# Substitutions in a minibinder against the phosphatidylglycerophosphatase GEP4

The target is mitochondrial phosphatidylglycerophosphatase GEP4.

Target sequence: MNLNLSASLNIFKLLANPSLCLPHATISTFKDLPIPLSLAFENKEKGVKVDIKAVVLDKDDCFAVPETSEIYKPYQERFEALRAAYPGRRLLIVSNTAGALSYDSKRELASELERATGVTVLSHQSKKPGCGAEIMEYFRNHPEIGVTSPSQIVVVGDRLSTDMMLANMMGSYGLWVKDGVVPLNKKSIPCGPVE

Starting binder sequence: MVLVGANIHKKDGKHSAVVVVIVIDEDDISDIDVFQYRIKGLDKYDKVTYSQIVEIEAFGKTYTVEYEVEAVKDKNGDWTVKLYN

Here is the predicted structure of the unmutated complex.
């Protein structure tokens, strides 16, 4: 029996602390993305102010259909609005396929995705949720963005076990895209007996 | 394979119980899916019991998962949770 030590460690962490998968905010699909992203986390009644300088963006079932590199057309407007609000190196795609060097060792998928989106794709050794140090190193190497704390980063993605767990392990905000990529003529079914 | 975990989550002085159901792909143990449930409003009580039977789909299979959580406030106002599954 071959045991993946990294995957086993993540399962153990999550069993020991289920709160690691809790999102800080939830939206149905990428089309509902609040811009600026700070709007999802601020609470003026409690005096909570949030300074978001950068975005870590998931690909599959976030803004693109799995196995594709193109922005899902119904989400194109929201994607361009996000790029306008967080231009250049402030917006970073982190995918467990494109740019994950264990899967995309020659960066062919990452390069295709960069061409299709106009957004930098991180090359990383560790898959989500374990790549937080590589994300922080990326932002340290671009100090003009002004990221000095992981709390200035929002992770946007559809997976609790990768994206939300990454956000919580980093100390960043997690924005959960609960329903993934949904054809416009279908309705999301509310689910979950709590929240 | 299905695993269930629970803990107490505290935010802004309020307590909730968080339950995760972890489904592991029998063909690839590095591939997991996670379902989460949150029981809010604990602070109104001294003890909360919550039971759930849920059908979930992951990796092309349907799993029926049954669990019960018992969240109890101690004398110091601290919460603990026990999980039965």
């Amino acid at each position: 029996m071959n045991l993946n030590l990294s995957a086993s460690l993540n399962i153990f962490k999550l069993l020991a602390n289920p709160s690691l998968c809790l999102p800080h905010a939830t939206i149905s699909t990428f089309k509902d993305l609040p811009i600026p992203l700070s709007l999802a986390f601020e609470n003026k009644e409690k005096g909570v102010k949030v300074d978001i300088k950068a975005v870590v963006l998931d690909k599959d079932d976030c803004f693109a259909v799995p196995e594709t590199s193109e922005i899902y057309k119904p989400y194109q407007e929201r994607f361009e609005a996000l790029r306008a609000a967080y231009p250049g190196r402030r917006l970073l795609i982190v995918s467990n396929t494109a740019g994950a060097l264990s899967y995309d060792s020659k960066r062919e998928l990452a390069s295709e995705l960069e061409r299709a989106t106009g957004v930098t794709v991180l090359s990383h050794q560790s898959k989500k949720p374990g790549c937080g140090a590589e994300i922080m190193e990326y932002f340290r190497n671009h100090p003009e963005i002004g990221v000095t704390s992981p709390s200035q980063i929002v992770v946007v993605g559809d997976r609790l076990s990768t994206d939300m767990m990454l956000a919580n392990m980093m100390g960043s905000y997690g924005l959960w895209v609960k329903d993934g990529v949904v054809p416009l003529n279908k309705k999301s079914i509310p689910c979950g007996p709590v929240e | 394979m299905v695993l269930v975990g629970a803990n107490i989550h505290k935010k802004d002085g309020k307590h909730s119980a968080v339950v995760v159901v972890i489904v592991i792909d029998e063909d690839d143990i590095s591939d997991i899916d996670v379902f989460q449930y949150r029981i809010k409003g604990l602070d109104k009580y001294d003890k909360v019991t919550y039971s759930q039977i849920v059908e979930i789909e992951a990796f092309g299979k349907t799993y029926t998962v049954e669990y019960e959580v018992e969240a109890v406030k101690d004398k110091n106002g601290d919460w603990t949770v026990k999980l039965y599954n």

All structures and binding effects described here are computed predictions, with no measurements behind them.

## Variant 1: V20A and R38I

With V20A and R38I, the binder ranks higher than the starting design. On its second strand, Val20 lies against target Leu14 and Pro18, whereas the smaller Ala20 keeps only Pro18. On the third strand, Arg38 just grazes target Leu22 and Glu195, while Ile38 packs against Leu22, a natural partner for a nonpolar side chain. Elsewhere, the backbone of binder Ile32 gains a hydrogen bond to target Ser161, and binder Val34 loses target Leu14.

Either substitution could be responsible, and both carry forward as the baseline.

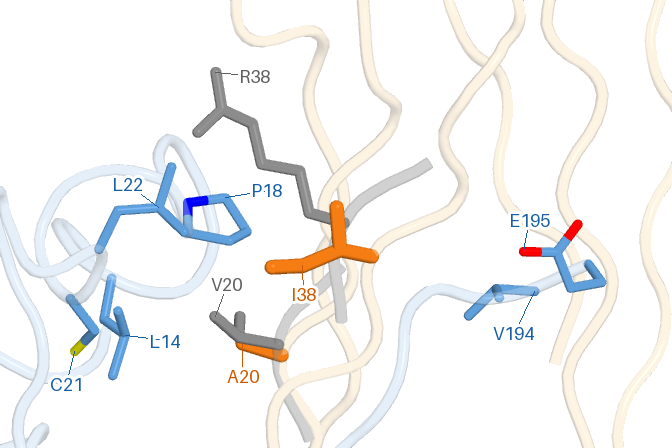
V20A and R38I near target Leu14, Pro18 and Leu22, with old side chains in gray, new ones in orange and target residues in blue. Here and below, any dashes link polar atoms that lie close in one sampled model; the text counts only contacts that most of the models share.

## Variant 2: G5N and D31E

G5N with D31E ranks far lower, so the baseline stays. Binder Gly5, on the first strand, skims target Leu15 and Pro18, and the binder's loop residue Asp31 forms a salt bridge with target Arg159. The variant cannot be placed reliably on the target, leaving its contacts unknown. Since glutamate preserves the charge, crowding by Asn5 is a plausible cause, though the pair cannot establish it.

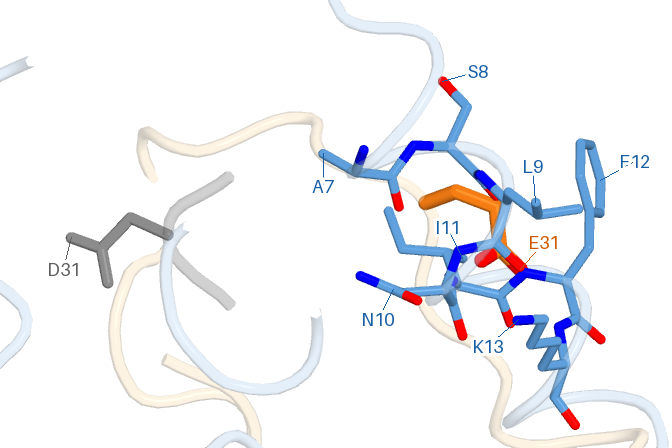
D31E overlaid on the baseline pose, near target Ala7, Ser8 and Ile11.

## Variant 3: I22L and I38K

The ranking hardly moves with I22L and I38K, and neither is kept. On the binder's second strand, Leu22 retains isoleucine's contacts with target Leu14 and Leu15 and adds Ile11. Binder Lys38, however, only brushes the target's Leu22, where Ile38 packs. Binder Asn7 also trades target Asn17 and Pro18 for a hydrogen bond to the backbone of target Ala16. The gains and losses may simply cancel.

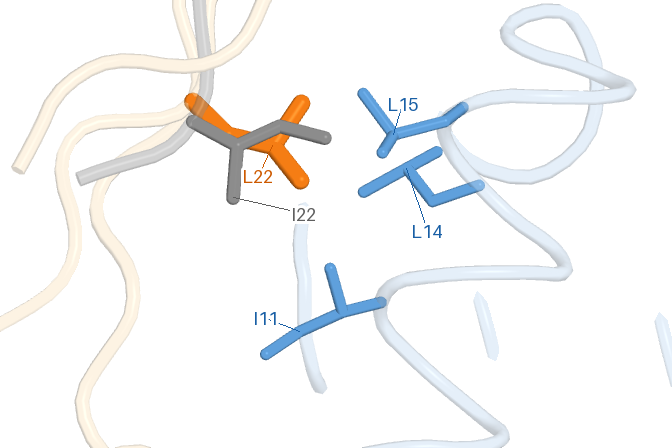
I22L beside target Ile11, Leu14 and Leu15.

## Variant 4: I32P

I32P on its own ranks higher and joins the baseline. In this binder loop, Ile32 rests on target Ile11 and Ser161 while its backbone hydrogen-bonds to target Arg159 and Ser161. Pro32 gives up Ile11 but preserves the rest, and nearby binder Ile29 now meets target Ala7. Proline restricts backbone rotation, so it may hold the loop in a shape that suits those hydrogen bonds.

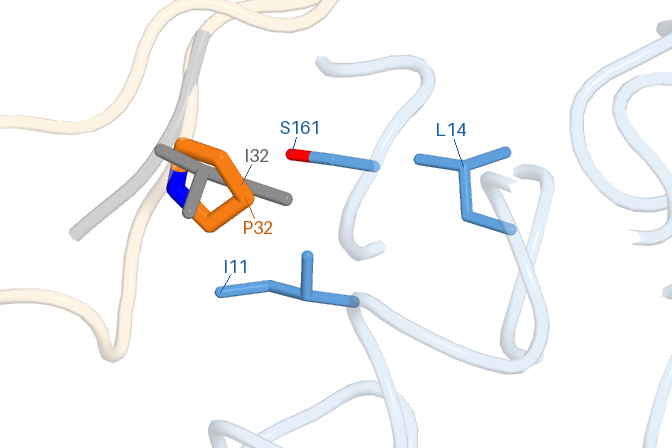
I32P with target Ile11, Leu14 and Ser161.

## Variant 5: S30I and P32D

Combining S30I with P32D ranks far lower, and both are dropped. Binder Ser30 has only glancing contact with target Ala7 and Lys127, while Pro32 sits against target Ser161. No dependable pose emerges for the variant. Asp32 removes proline's constraint and adds a negative charge between binder Asp31 and Asp33, which could unsettle the loop, but the bulkier Ile30 may also contribute.

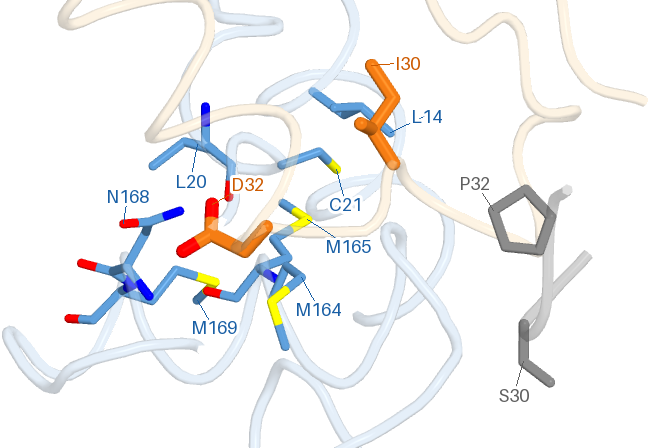
P32D and S30I overlaid on the baseline pose, with target Leu14, Cys21 and Met165 among the residues drawn.

## Variant 6: D31R

D31R ranks about level with the baseline and is not adopted. The salt bridge from binder Asp31 to target Arg159 gives way to two positive charges close together, although the backbone of Arg31 hydrogen-bonds to that arginine. Binder Asp33 loses its salt bridge to Arg159 as well. Tolerance of this reversal suggests that the loop depends more on its backbone than on charge pairing.

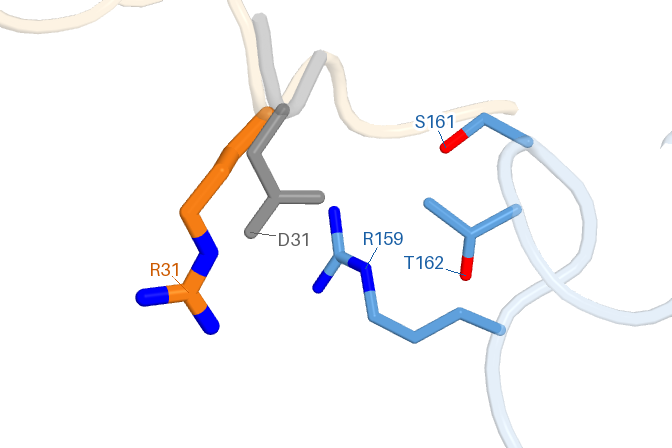
D31R next to target Arg159, Ser161 and Thr162.

## Variant 7: I24V

I24V leaves the ranking essentially unchanged. Both side chains reach target Ile11 from the binder's second strand. Valine is one carbon smaller but similarly branched and nonpolar, which appears to be enough here. The baseline keeps Ile24.

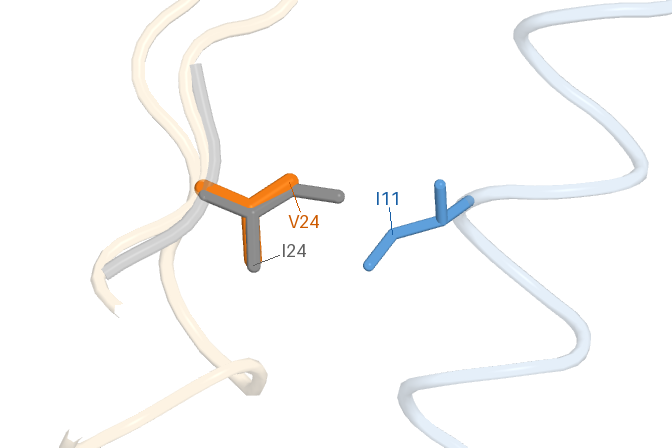
I24V facing target Ile11.

## Variant 8: L3F and A6L

The variant carrying L3F and A6L ranks far lower and is set aside. On the binder's first strand, Leu3 packs against target Leu15, and Ala6 lightly touches target Leu15, Ala16 and Pro18. The new pose is too uncertain to read contacts from. Both substitutions add bulk, which might keep the strand from settling against the target helix or disturb the binder's own fold.

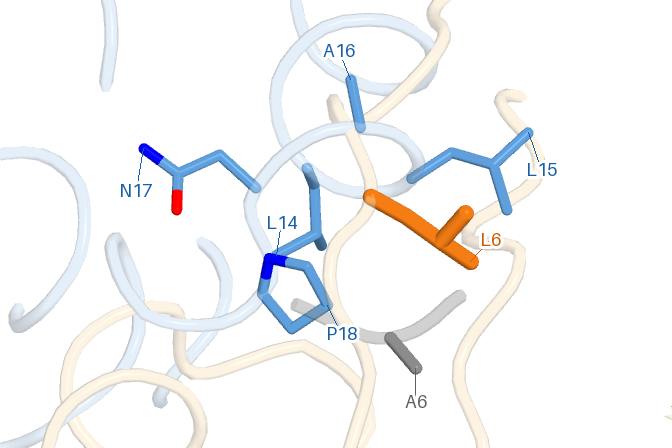
A6L superimposed on the baseline pose, near target Leu15, Ala16 and Pro18.

## Variant 9: A20M and D31S

A20M and D31S together rank far lower, so neither carries forward. Binder Met20 keeps alanine's contact with target Pro18 and extends to Cys21, while Ser31 cannot form aspartate's salt bridge with target Arg159. The binder shifts, and its Val18 comes away from target Pro18, with further packing lost at binder Asn7 and His9.

Variant 6 shows that the salt bridge can be spared, so the likelier explanation is that the long methionine displaces the sheet.

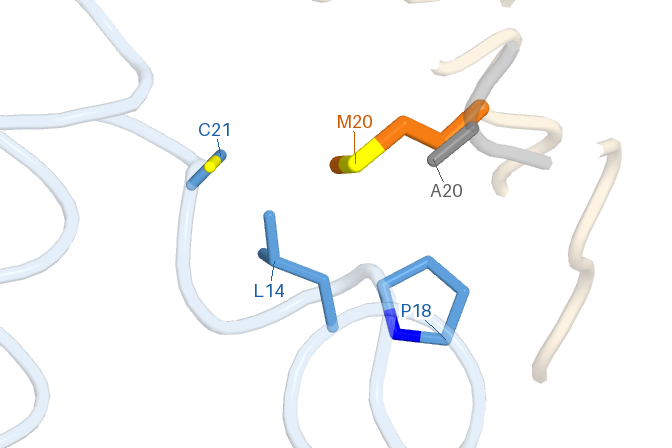
A20M among target Leu14, Pro18 and Cys21.

## Variant 10: Q36P and I56V

Q36P with I56V ranks higher, and the pair enters the baseline. On the binder's third strand, Gln36 hydrogen-bonds to the backbone of target Cys21 and touches target Cys21, Leu22 and Leu160. Pro36 loses the bond but keeps the packing, while binder Val34 exchanges target Leu160 for Leu14 and Cys21. A compact nonpolar ring may fit this hydrophobic patch more closely.

Binder position 56, on the fourth strand, has no lasting target contact with either side chain, though an indirect contribution remains possible.

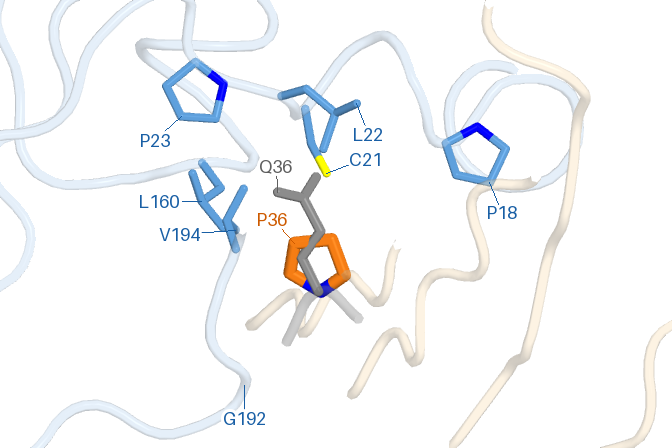
Q36P near target Cys21, Leu22 and Leu160.

## Variant 11: G60D and Y84K

Adding G60D and Y84K makes no appreciable difference to the ranking, and the baseline stands. Binder position 60 is in a loop and position 84 is on the sixth strand. Neither engages the target consistently before or after, which probably explains why the new charges are tolerated.

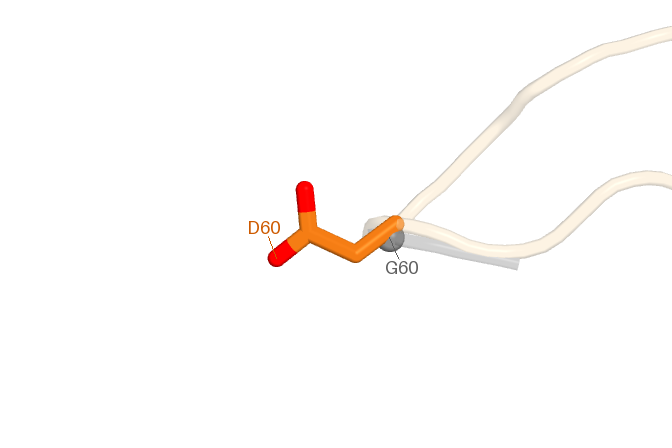
G60D on the binder, with no target residue close enough to be drawn.

## Variant 12: A6Y and N7W

With A6Y and N7W, the design ranks far lower, and both are discarded. Binder Asn7 nestles against target Asn17 and Pro18 and hydrogen-bonds to both the backbone and side chain of target Ser19. Trp7 packs and hydrogen-bonds only with Asn17, and binder His9 loses its own bond to Ser19. Binder Tyr6, like alanine, scarcely meets the target.

Losing the polar network around Ser19 is a reasonable explanation, although the bulk of Tyr6 could matter too.

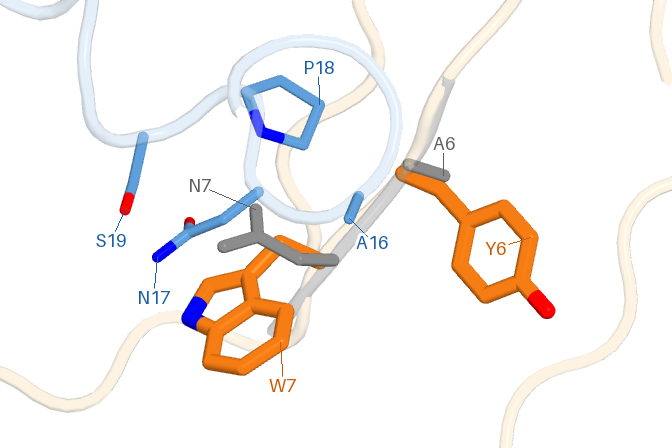
N7W and A6Y alongside target Ala16, Asn17, Pro18 and Ser19.

## Variant 13: V34I and P36A

V34I plus P36A ranks far lower than the baseline, which is retained. Binder Val34 contacts target Leu14, Cys21 and Ser161, and Pro36 covers target Cys21, Leu22 and Leu160. In the variant the binder moves, and neither Ile34 nor Ala36 stays in touch with the target. This patch seems to need a particular shape as well as nonpolar chemistry, but the two effects cannot be separated.

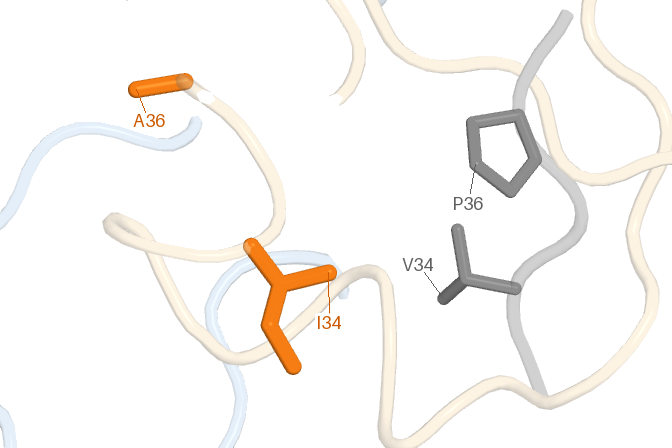
V34I and P36A with the baseline binder laid onto the variant's pose, where no target residue is near enough to be drawn.

## Variant 14: H9D and E57F

H9D and E57F rank on a par with the baseline and are not kept. On the first strand, binder His9 hydrogen-bonds to target Ser19 and leans on Ser19 and Leu22. Asp9 keeps just the hydrogen bond, suggesting that histidine's packing is dispensable. On the binder's fourth strand, neither Glu57 nor Phe57 makes a sustained target contact.

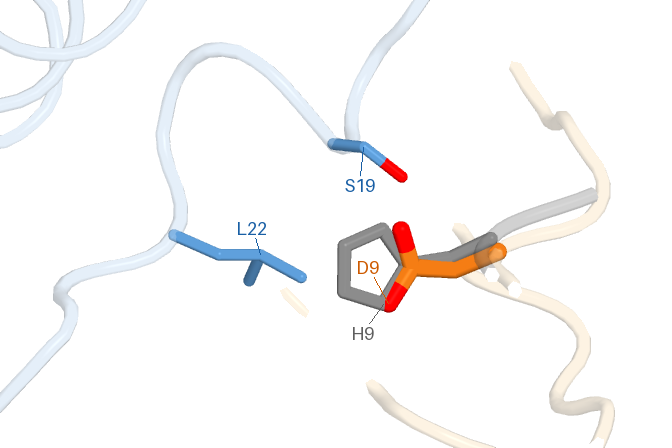
H9D beside target Ser19 and Leu22.

## Variant 15: A6G and A20G

The double substitution A6G and A20G ranks far lower, and both alanines stay. Binder Ala20 rests on target Pro18, while Ala6 makes only marginal contact nearby. The prediction gives no trustworthy placement for the variant. Glycine removes each methyl group and generally destabilizes strands, so lost packing, a looser sheet or both may be responsible.

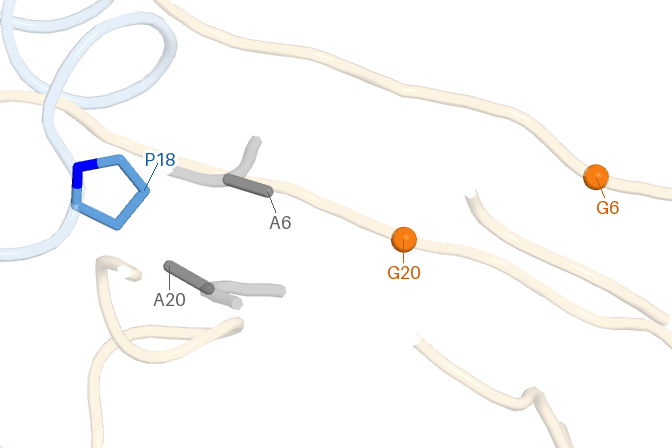
A6G and A20G overlaid on the baseline pose, with target Pro18.

## Variant 16: G5S and I22F

G5S with I22F ranks lower, leaving the baseline in place. Unlike glycine, binder Ser5 packs against target Leu15 and hydrogen-bonds to its backbone, and Phe22 keeps isoleucine's contacts with target Leu14 and Leu15. The losses appear elsewhere: binder Asn7 no longer bonds to the backbone of target Ser19, and binder Ile24 and Val34 leave target Ile11 and Leu14, respectively. The larger side chains may prop the sheet away from its other contacts.

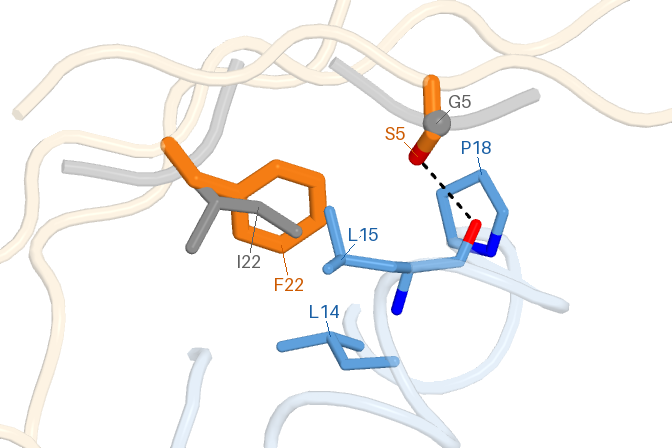
I22F and G5S near target Leu14, Leu15 and Pro18.

## The final design and what GEP4 favors

The best design is variant 10, which carries V20A, I32P, Q36P, R38I and I56V. It ranks far higher than the start, and its interface is predicted with confidence.

Final binder sequence: MVLVGANIHKKDGKHSAVVAVIVIDEDDISDPDVFPYIIKGLDKYDKVTYSQIVEVEAFGKTYTVEYEVEAVKDKNGDWTVKLYN

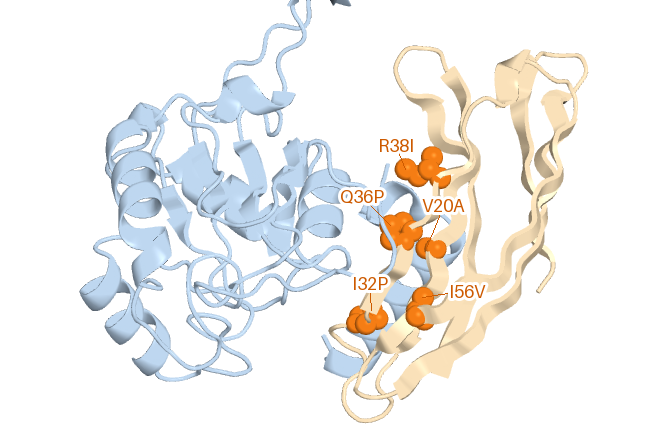
The whole final complex, with the target in pale blue, the binder in pale orange and side chains that differ from the start as orange spheres.

The predictions favor a sheet of small to medium nonpolar side chains against the target's helical surface. Binder Leu3, Ile22 and Ile24 cover target Ile11, Leu14 and Leu15, with valine also acceptable at position 24. Binder Val18, Ala20 and Ile38 cover target Pro18 and Leu22, while binder Val34 and Pro36 fit around target Cys21.

Two polar sites accompany this packing. Target Ser19 appears best served by a compact hydrogen-bonding residue such as asparagine at binder position 7, with a second polar partner at position 9. Target Arg159 and Ser161 take backbone hydrogen bonds from the binder loop, where Pro32 is the only improvement isolated by a single substitution. Charge at binder position 31 seems to matter little, and the salt bridge from binder Asp12 to target Lys46 is untested.

The predictions argue against added bulk around binder positions 3, 5, 6, 7, 20 and 22, against glycine at both 6 and 20, and against replacing Pro32 or Pro36. These cautions all come from paired substitutions, so they mark sensitive regions without settling the contribution of each residue.